Mutations in a nanobody directed at a Solitalea RES superfamily protein

The target is a RES superfamily protein from Solitalea: MNIYRISRNPVINNASVEGRWNLGGSYVKYASESRALACMENLVHMGGILPSADYYLLTIELPANYSCLVLKEDQLPKNWRTNLYYTRRLGDDWYEANESLILQVPSCVMSDEYNFLIHAKHEQFQQVRFKTTPFAFDFRVF

The starting nanobody, numbered sequentially along its chain, is: QVQLVETGGGLVQPGGSLRLSCTASGFTFNIVLKTWYRQAPGKQRELVAVIFSANGGANYTDSVRGRFTISRDNTKNMVYLQMNSLKPEDTAVYYCNVNDNFSWGQGTQVTVSS

In silico complex, binder last:
Amino acid sequence: MNIYRISRNPVINNASVEGRWNLGGSYVKYASESRALACMENLVHMGGILPSADYYLLTIELPANYSCLVLKEDQLPKNWRTNLYYTRRLGDDWYEANESLILQVPSCVMSDEYNFLIHAKHEQFQQVRFKTTPFAFDFRVF
Amino acid sequence: QVQLVETGGGLVQPGGSLRLSCTASGFTFNIVLKTWYRQAPGKQRELVAVIFSANGGANYTDSVRGRFTISRDNTKNMVYLQMNSLKPEDTAVYYCNVNDNFSWGQGTQVTVSS
């Protein structure tokens, strides 16, 4: 199964800054179920401004038997999109437990679509493969 | 194999209270979330309440918010549902789960009748 990350830094095994679902210093990276969603997840943070930096598409191949915890939107408080304390605590519970390679979470950007947190300290991380290709945003979306 | 045993159901009058208990066993993973679901005859199983292991954060479906309280005992792998101010629409079989695994228990029947 393939998941996708668009970023300026194509490294997936280092510590991360704080995100919606993780504390700072955690070894997690975010990917999306599709290239289109990965694109949208970047666009919402760009303020309508075309970036001057180079971007890369990471095509991430998960092992066939990957372990996953799935969070469903109806399990979350109605305000989960703005309650970052809640989502960070939940993600940190998953990270510290270290029982699955993947935490699958609802996208804040696109209803009924999912993002994936990849646990770089999980034993199955050694089976994760990825390829990096240059990525260019279409100028017309800015 | 995960085994889930629900207890504490019964027949109560409207406005009454019940406390459900769930024991989970037969697994080797840490529990991140614990849930209660219910299924009325002819209806789909629906989420009632969820509690997260570390912070004890809880969330409830709108129809039970303020009346039901989920709690847990992490040391015994138990989850509880305190149900107050029961209404006839709360009549269902109640099921617990841990990490939304594919195994389900027999459930416990709750009947609220006037």

All structures and binding outcomes here are computed predictions, not measurements.

Round 1 evaluates N30R+N55E, and this binder is predicted to bind more strongly than the starting design. In CDR1, N30 lies against target E99 and forms a backbone hydrogen bond to it, whereas R30 rests on target A97. In CDR2, N55 packs against target R89, whereas E55 only grazes target Y85. The new charges may suit the acidic surface near position 30 and the arginine near position 55, but no salt bridge appears, and the contacts do not explain the gain. The variant becomes the incumbent.

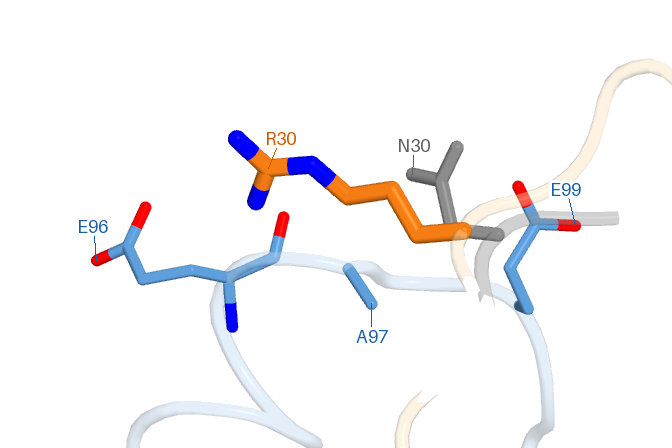
N30R near target E96, A97 and E99, with the old side chain in gray, the new one in orange and target residues in blue. Each close-up shows one of several predicted models, with close polar atoms joined by dashes; the description keeps to bonds found in a majority of the models.

Round 2 tests L33I+N59P+N99Y, and the predicted effect on binding is strongly unfavorable. In the incumbent, N59 of CDR2 hydrogen bonds to the backbone of target D74, Q75 and L76. N99 of CDR3 rests on target L69, and L33 of CDR1 is at the margin of the interface. The variant cannot be placed reliably on the target. Proline lacks the amide that makes the N59 bonds, which is a plausible cause, although the other mutations may contribute.

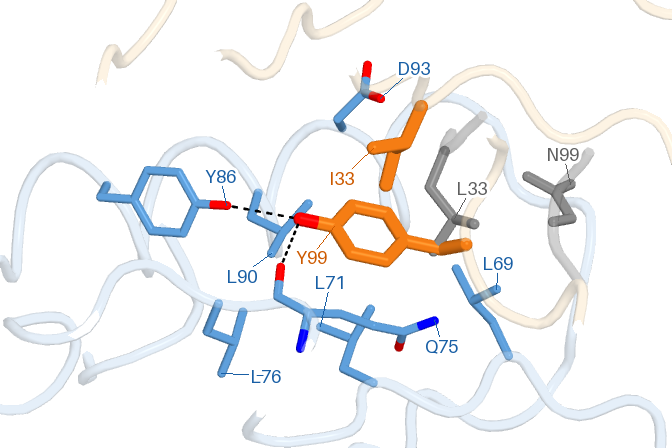
N99Y and L33I with target L69, L71, Q75, L76, Y86, L90 and D93.

The entry for round 3, R30Y+V32L+N59M, is a large predicted regression from the incumbent. The mutations replace R30, which touches target A97, enlarge V32 of CDR1, which sits on target L69 and W94, and remove the N59 amide. Methionine cannot reproduce that amide's hydrogen bonds to the target backbone. No dependable binding geometry emerges, so the loss cannot be traced to one position.

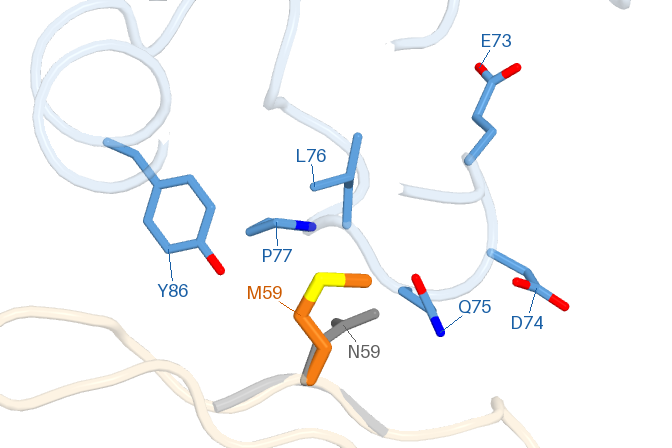
N59M, laid onto the earlier design's pose, with target E73, D74, Q75, L76, P77 and Y86.

Next to the incumbent, the V32I+S53R+A54V variant of round 4 is predicted to bind far better. I32 keeps the contact with target L69 and touches target D93 in place of W94. In CDR2, the hydrogen bond from S53 to target D93 gives way to a salt bridge and packing from R53. A54 has a backbone hydrogen bond to the same aspartate, while V54 lies across target R89, L90 and D93.

Elsewhere, R30 gains a salt bridge to target D93, and E55 a backbone hydrogen bond to target R89. F52 exchanges target Y86 for L76, and N59 loses its bond to the target Q75 backbone. Charge pairing at target D93 and fuller nonpolar coverage of its helix probably account for the gain, though no mutation is isolated. All three are carried forward.

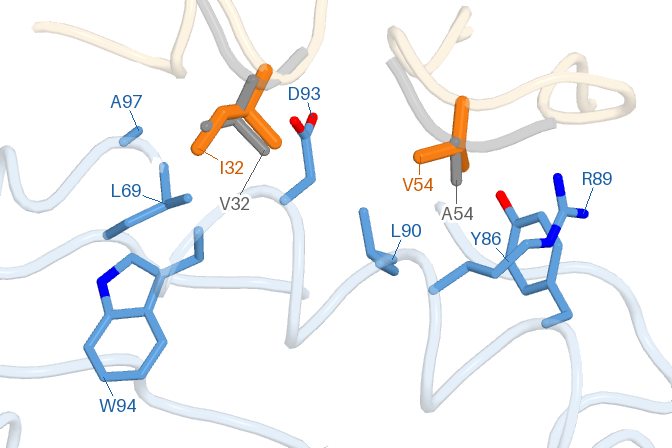
V32I and A54V with target L69, Y86, R89, L90, D93, W94 and A97.

Round 5 evaluates G57S+D100N, and this binder is predicted to bind more weakly than the incumbent. In CDR2, S57 presses on target Y86, which G57 only brushes. In CDR3, N100 retains the hydrogen bond of D100 to target Q75 and adds one to the target V70 backbone. Framework Y37 also bonds to target Q75, while N59 trades its backbone partner, target L76, for Q75 and touches target P77. These mostly added contacts do not explain the decline.

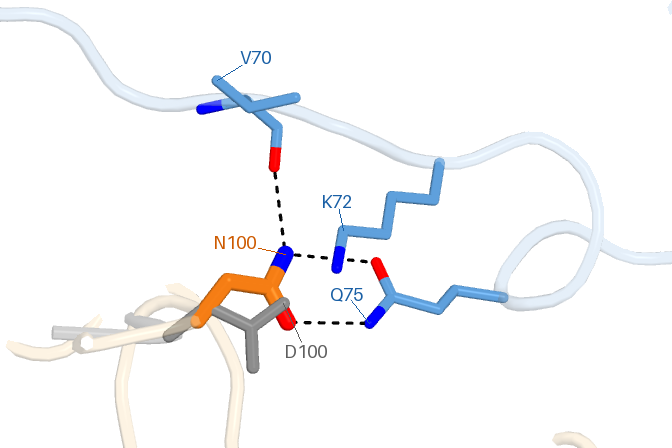
D100N with target V70, K72 and Q75.

Round 6 tests R30K+D100V, and the computed call is strongly unfavorable. In the incumbent, R30 pairs with target D93 and D100 hydrogen bonds to target Q75, but the variant has no trustworthy pose. Lysine keeps the charge without arginine's broad hydrogen-bonding group, and a valine side chain cannot hydrogen bond at all, so either change could be responsible.

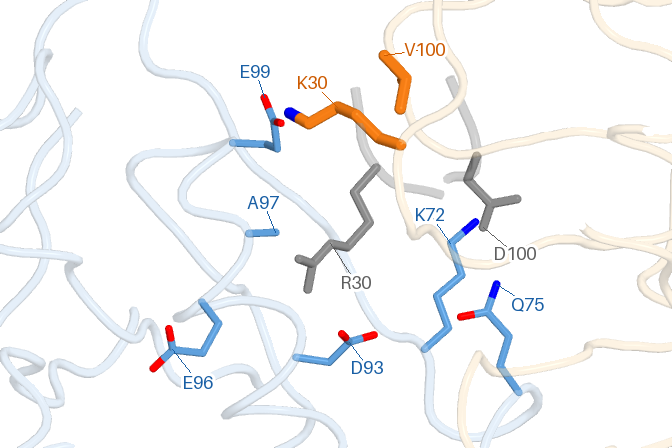
R30K and D100V, laid onto the earlier design's pose, with target K72, Q75, D93, E96, A97 and E99.

The round 7 entry, F52L+E55F, is modelled as a large step back from the incumbent. F52 of CDR2 spans target Q75, L76 and L90, whereas the smaller L52 contacts target Y86 and L90. F55 lies against target Y85 and Y86 but lacks the backbone hydrogen bond of E55 to target R89. The new aromatic contacts apparently fail to make up for those lost.

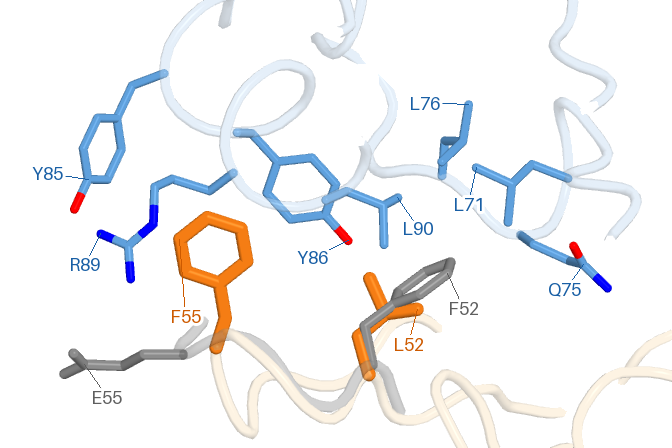
F52L and E55F with target L71, Q75, L76, Y85, Y86, R89 and L90.

Compared with the incumbent, the R30S+E55M+N59Y variant of round 8 is expected to bind far worse. Its position on the target is uncertain, so only the old contacts offer clues. Serine cannot replace the salt bridge from R30 to target D93, and tyrosine is probably too bulky to mimic N59 against the backbone of target D74 and L76. The fate of the backbone bond from position 55 to target R89 is unknown.

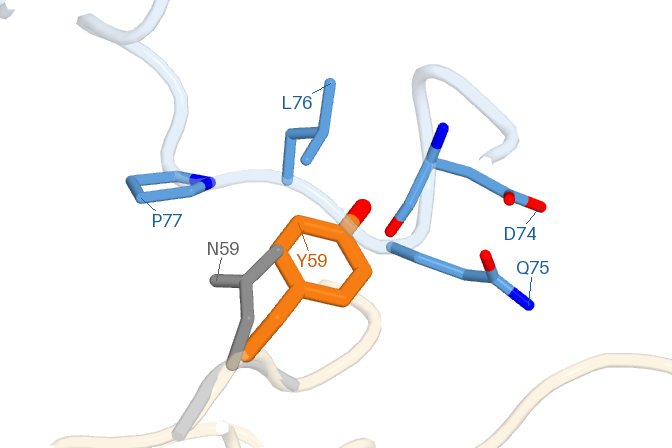
N59Y, laid onto the earlier design's pose, with target D74, Q75, L76 and P77.

Round 9 evaluates I32R+E55Q, and predicted binding is much weaker than the incumbent's. I32 sits against target L69 and D93. Although arginine could in principle pair with the aspartate, the variant yields no reliable complex. A long, charged side chain may fit poorly beside the leucine, but the loss of charge at position 55, near target R89, may also matter.

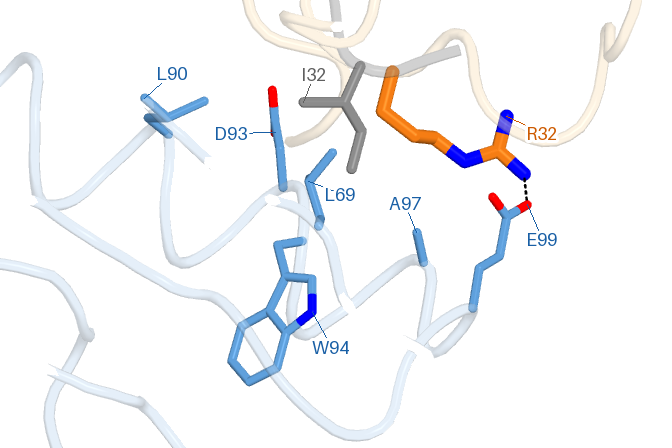
I32R with target L69, L90, D93, W94, A97 and E99.

Round 10 tests V50I+F52I+E55S, and the prediction is strongly unfavorable. V50 and F52 both lie against target Q75, with F52 extending to target L76 and L90, and the E55 backbone bonds to target R89. The new contacts cannot be assigned with confidence. Enlarging position 50 while removing the neighboring ring may spoil the fit of CDR2, though, as in round 7, position 55 changes too.

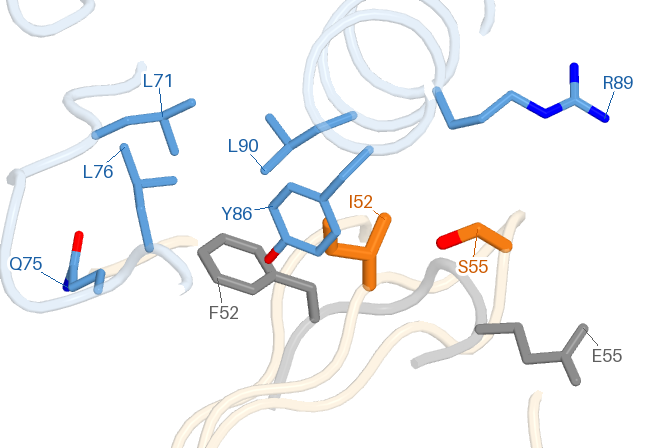
F52I and E55S with target L71, Q75, L76, Y86, R89 and L90.

The entry for round 11, F29S+R53S, is a large computed regression from the incumbent. S29 in CDR1 touches target E99, as F29 does. Restoring S53 reduces the salt bridge and packing at target D93 to a hydrogen bond. V54 also loses contact with that aspartate, and E55 loses its backbone bond to target R89. This suggests that R53 helps seat CDR2 on the helix, although a contribution from F29S is not excluded.

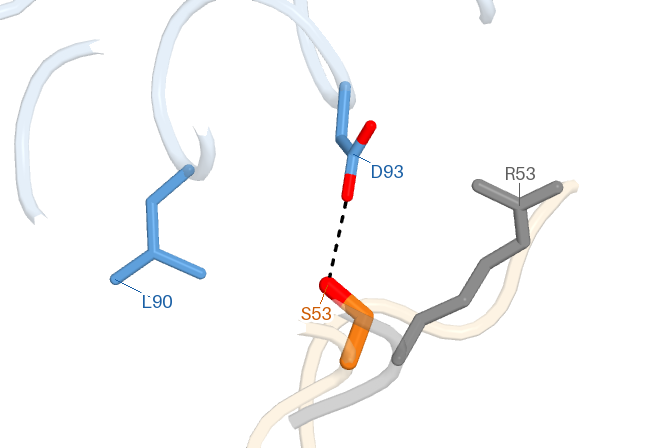
R53S with target L90 and D93.

Beside the incumbent, the R30P+D100R variant of round 12 is predicted to bind far worse. The nanobody adopts a different pose. P30 makes no lasting contact, in place of the R30 interactions with target D93 and A97. R100 gives up the hydrogen bond to target Q75 and only skims target A97, N98 and E99. Removing polar anchors from both CDR1 and CDR3 probably undermines the original orientation.

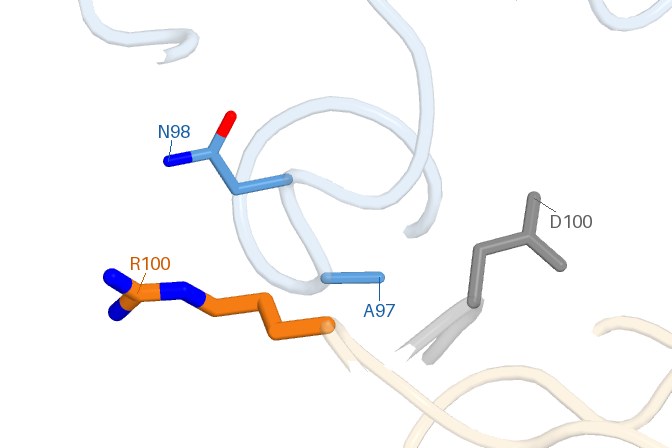
D100R, with the old binder laid onto the new pose, near target A97 and N98.

Round 13 evaluates F29G+D100N+N101R, and this binder is predicted to bind more strongly than the incumbent. G29 retains only a faint contact with target E99, and position 101 in CDR3 has no stable partner before or after. N100 again bonds to target Q75 and the target V70 backbone, plausibly because an amide can donate a hydrogen bond where a carboxylate cannot. Y37 again bonds to target Q75, the G57 backbone gains a bond to target Y86, and E55 loses its bond to target R89.

Because D100N also occurs in round 5, the opposite outcomes point to the accompanying mutations. G57S may be harmful, F29G or N101R may be helpful, or both may hold. This variant becomes the incumbent.

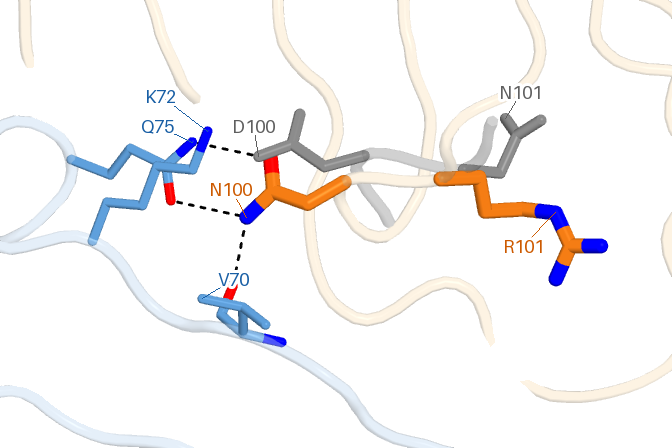
D100N and N101R with target V70, K72 and Q75.

Round 14 tests I32H+L33M, and the modelled effect on binding is unfavorable. The incumbent's I32 contacts target L69, D93 and W94. In the variant's different pose, H32 hydrogen bonds to target D93 and lies against target E96. M33, unlike the marginal L33, covers target L69, W94, A97 and E99. Methionine thus takes over the nonpolar patch, but the rearrangement seems to cost more than it returns.

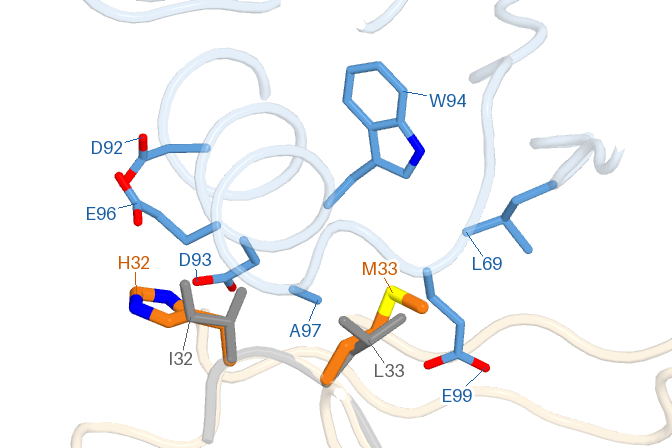
I32H and L33M, with the old binder laid onto the new pose, near target L69, D92, D93, W94, E96, A97 and E99.

The round 15 entry, A58T+F102D, is a predicted improvement on the incumbent. Neither position 58 in CDR2 nor position 102 in CDR3 makes a persistent target contact before or after mutation, so the contacts do not explain the gain. An indirect effect on loop conformation is possible. Both mutations are carried forward.

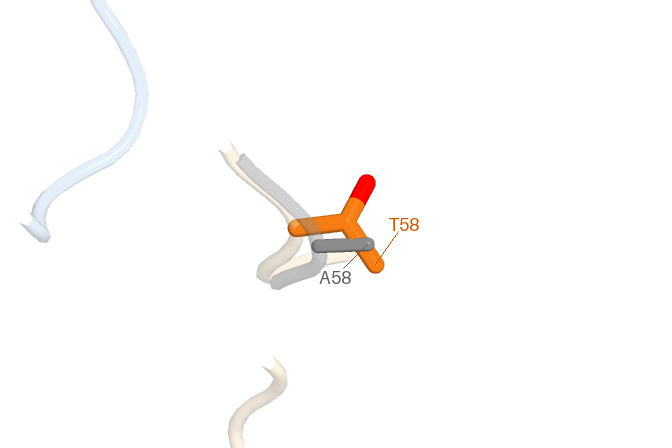
A58T, with no target residue close enough to be drawn.

Relative to the incumbent, the T28S+G29S+E55G variant of round 16 is expected to bind far worse. In CDR1, S28 loses the faint contact of T28 with target E99, while S29 gains packing and a hydrogen bond there. E55 lightly touches target Y86 and R89, and G55 brushes only the latter. F52 loses target L76, and V54 loses both its packing and its backbone bond to target Y86. Glycine may loosen CDR2, which would let a peripheral position affect its better-engaged neighbors.

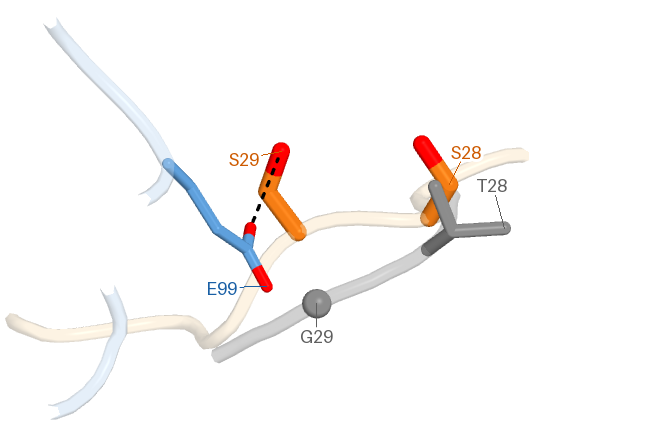
G29S and T28S with target E99.

Round 17 evaluates R53L+E55D+N59Q, and this binder is predicted to bind more weakly than the incumbent. L53 replaces the salt bridge to target D93 with packing and a backbone hydrogen bond, and D55 forms a salt bridge with target R89. The longer Q59 bonds to target N83 instead of the backbone of target D74 and L76. The pose shifts, with binder K34 pairing with target D93 and Y37 engaging the target Q75 backbone. Meanwhile R30 loses its bonds to target D93, and I32 leaves target L69. The new interactions apparently do not offset the displaced ones.

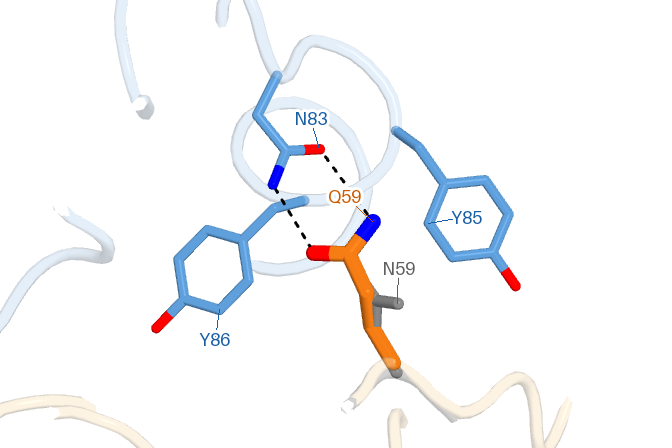
N59Q, with the old binder laid onto the new pose, near target N83, Y85 and Y86.

The best design overall is the round 15 variant, which carries F29G+N30R+V32I+S53R+A54V+N55E+A58T+D100N+N101R+F102D. It is predicted to bind far better than the starting design, and its interface is modelled with confidence.

Its sequence is: QVQLVETGGGLVQPGGSLRLSCTASGFTGRIILKTWYRQAPGKQRELVAVIFRVEGGTNYTDSVRGRFTISRDNTKNMVYLQMNSLKPEDTAVYYCNVNNRDSWGQGTQVTVSS

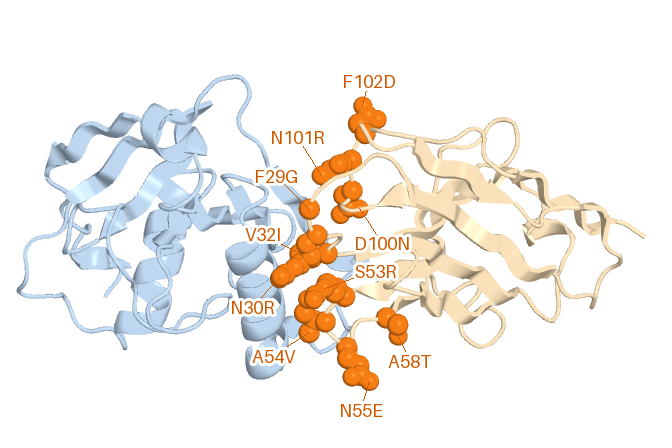
The whole final complex, with the target in pale blue, the binder in pale orange and side chains that differ from the start as orange spheres.

The predictions favor a binder that meets target D93 with arginines at positions 30 and 53 and covers the adjacent surface with nonpolar side chains. I32 lies on target L69 and W94, V54 on the helix from target Y86 to D93, and the F52 ring across target Q75, L76 and L90. Short amides suit the target's exposed backbone, with N59 at target D74 and L76 and N100 at target V70. Binder Y37 and N100 hydrogen bond to target Q75, L47 and V50 pack around it, and framework D62 pairs with target K78, although binder R65 places a like charge nearby.

The predictions disfavor variants that replace R30, R53, F52 or N59, put arginine or histidine at position 32, or put valine or arginine at position 100. They also support keeping E55 and G57 in CDR2. Since every round combines mutations, these preferences are inferences about individual positions. Added contacts alone do not ensure better predicted binding, and the favored designs preserve the pose that engages target D93 and the backbone around target Q75 together.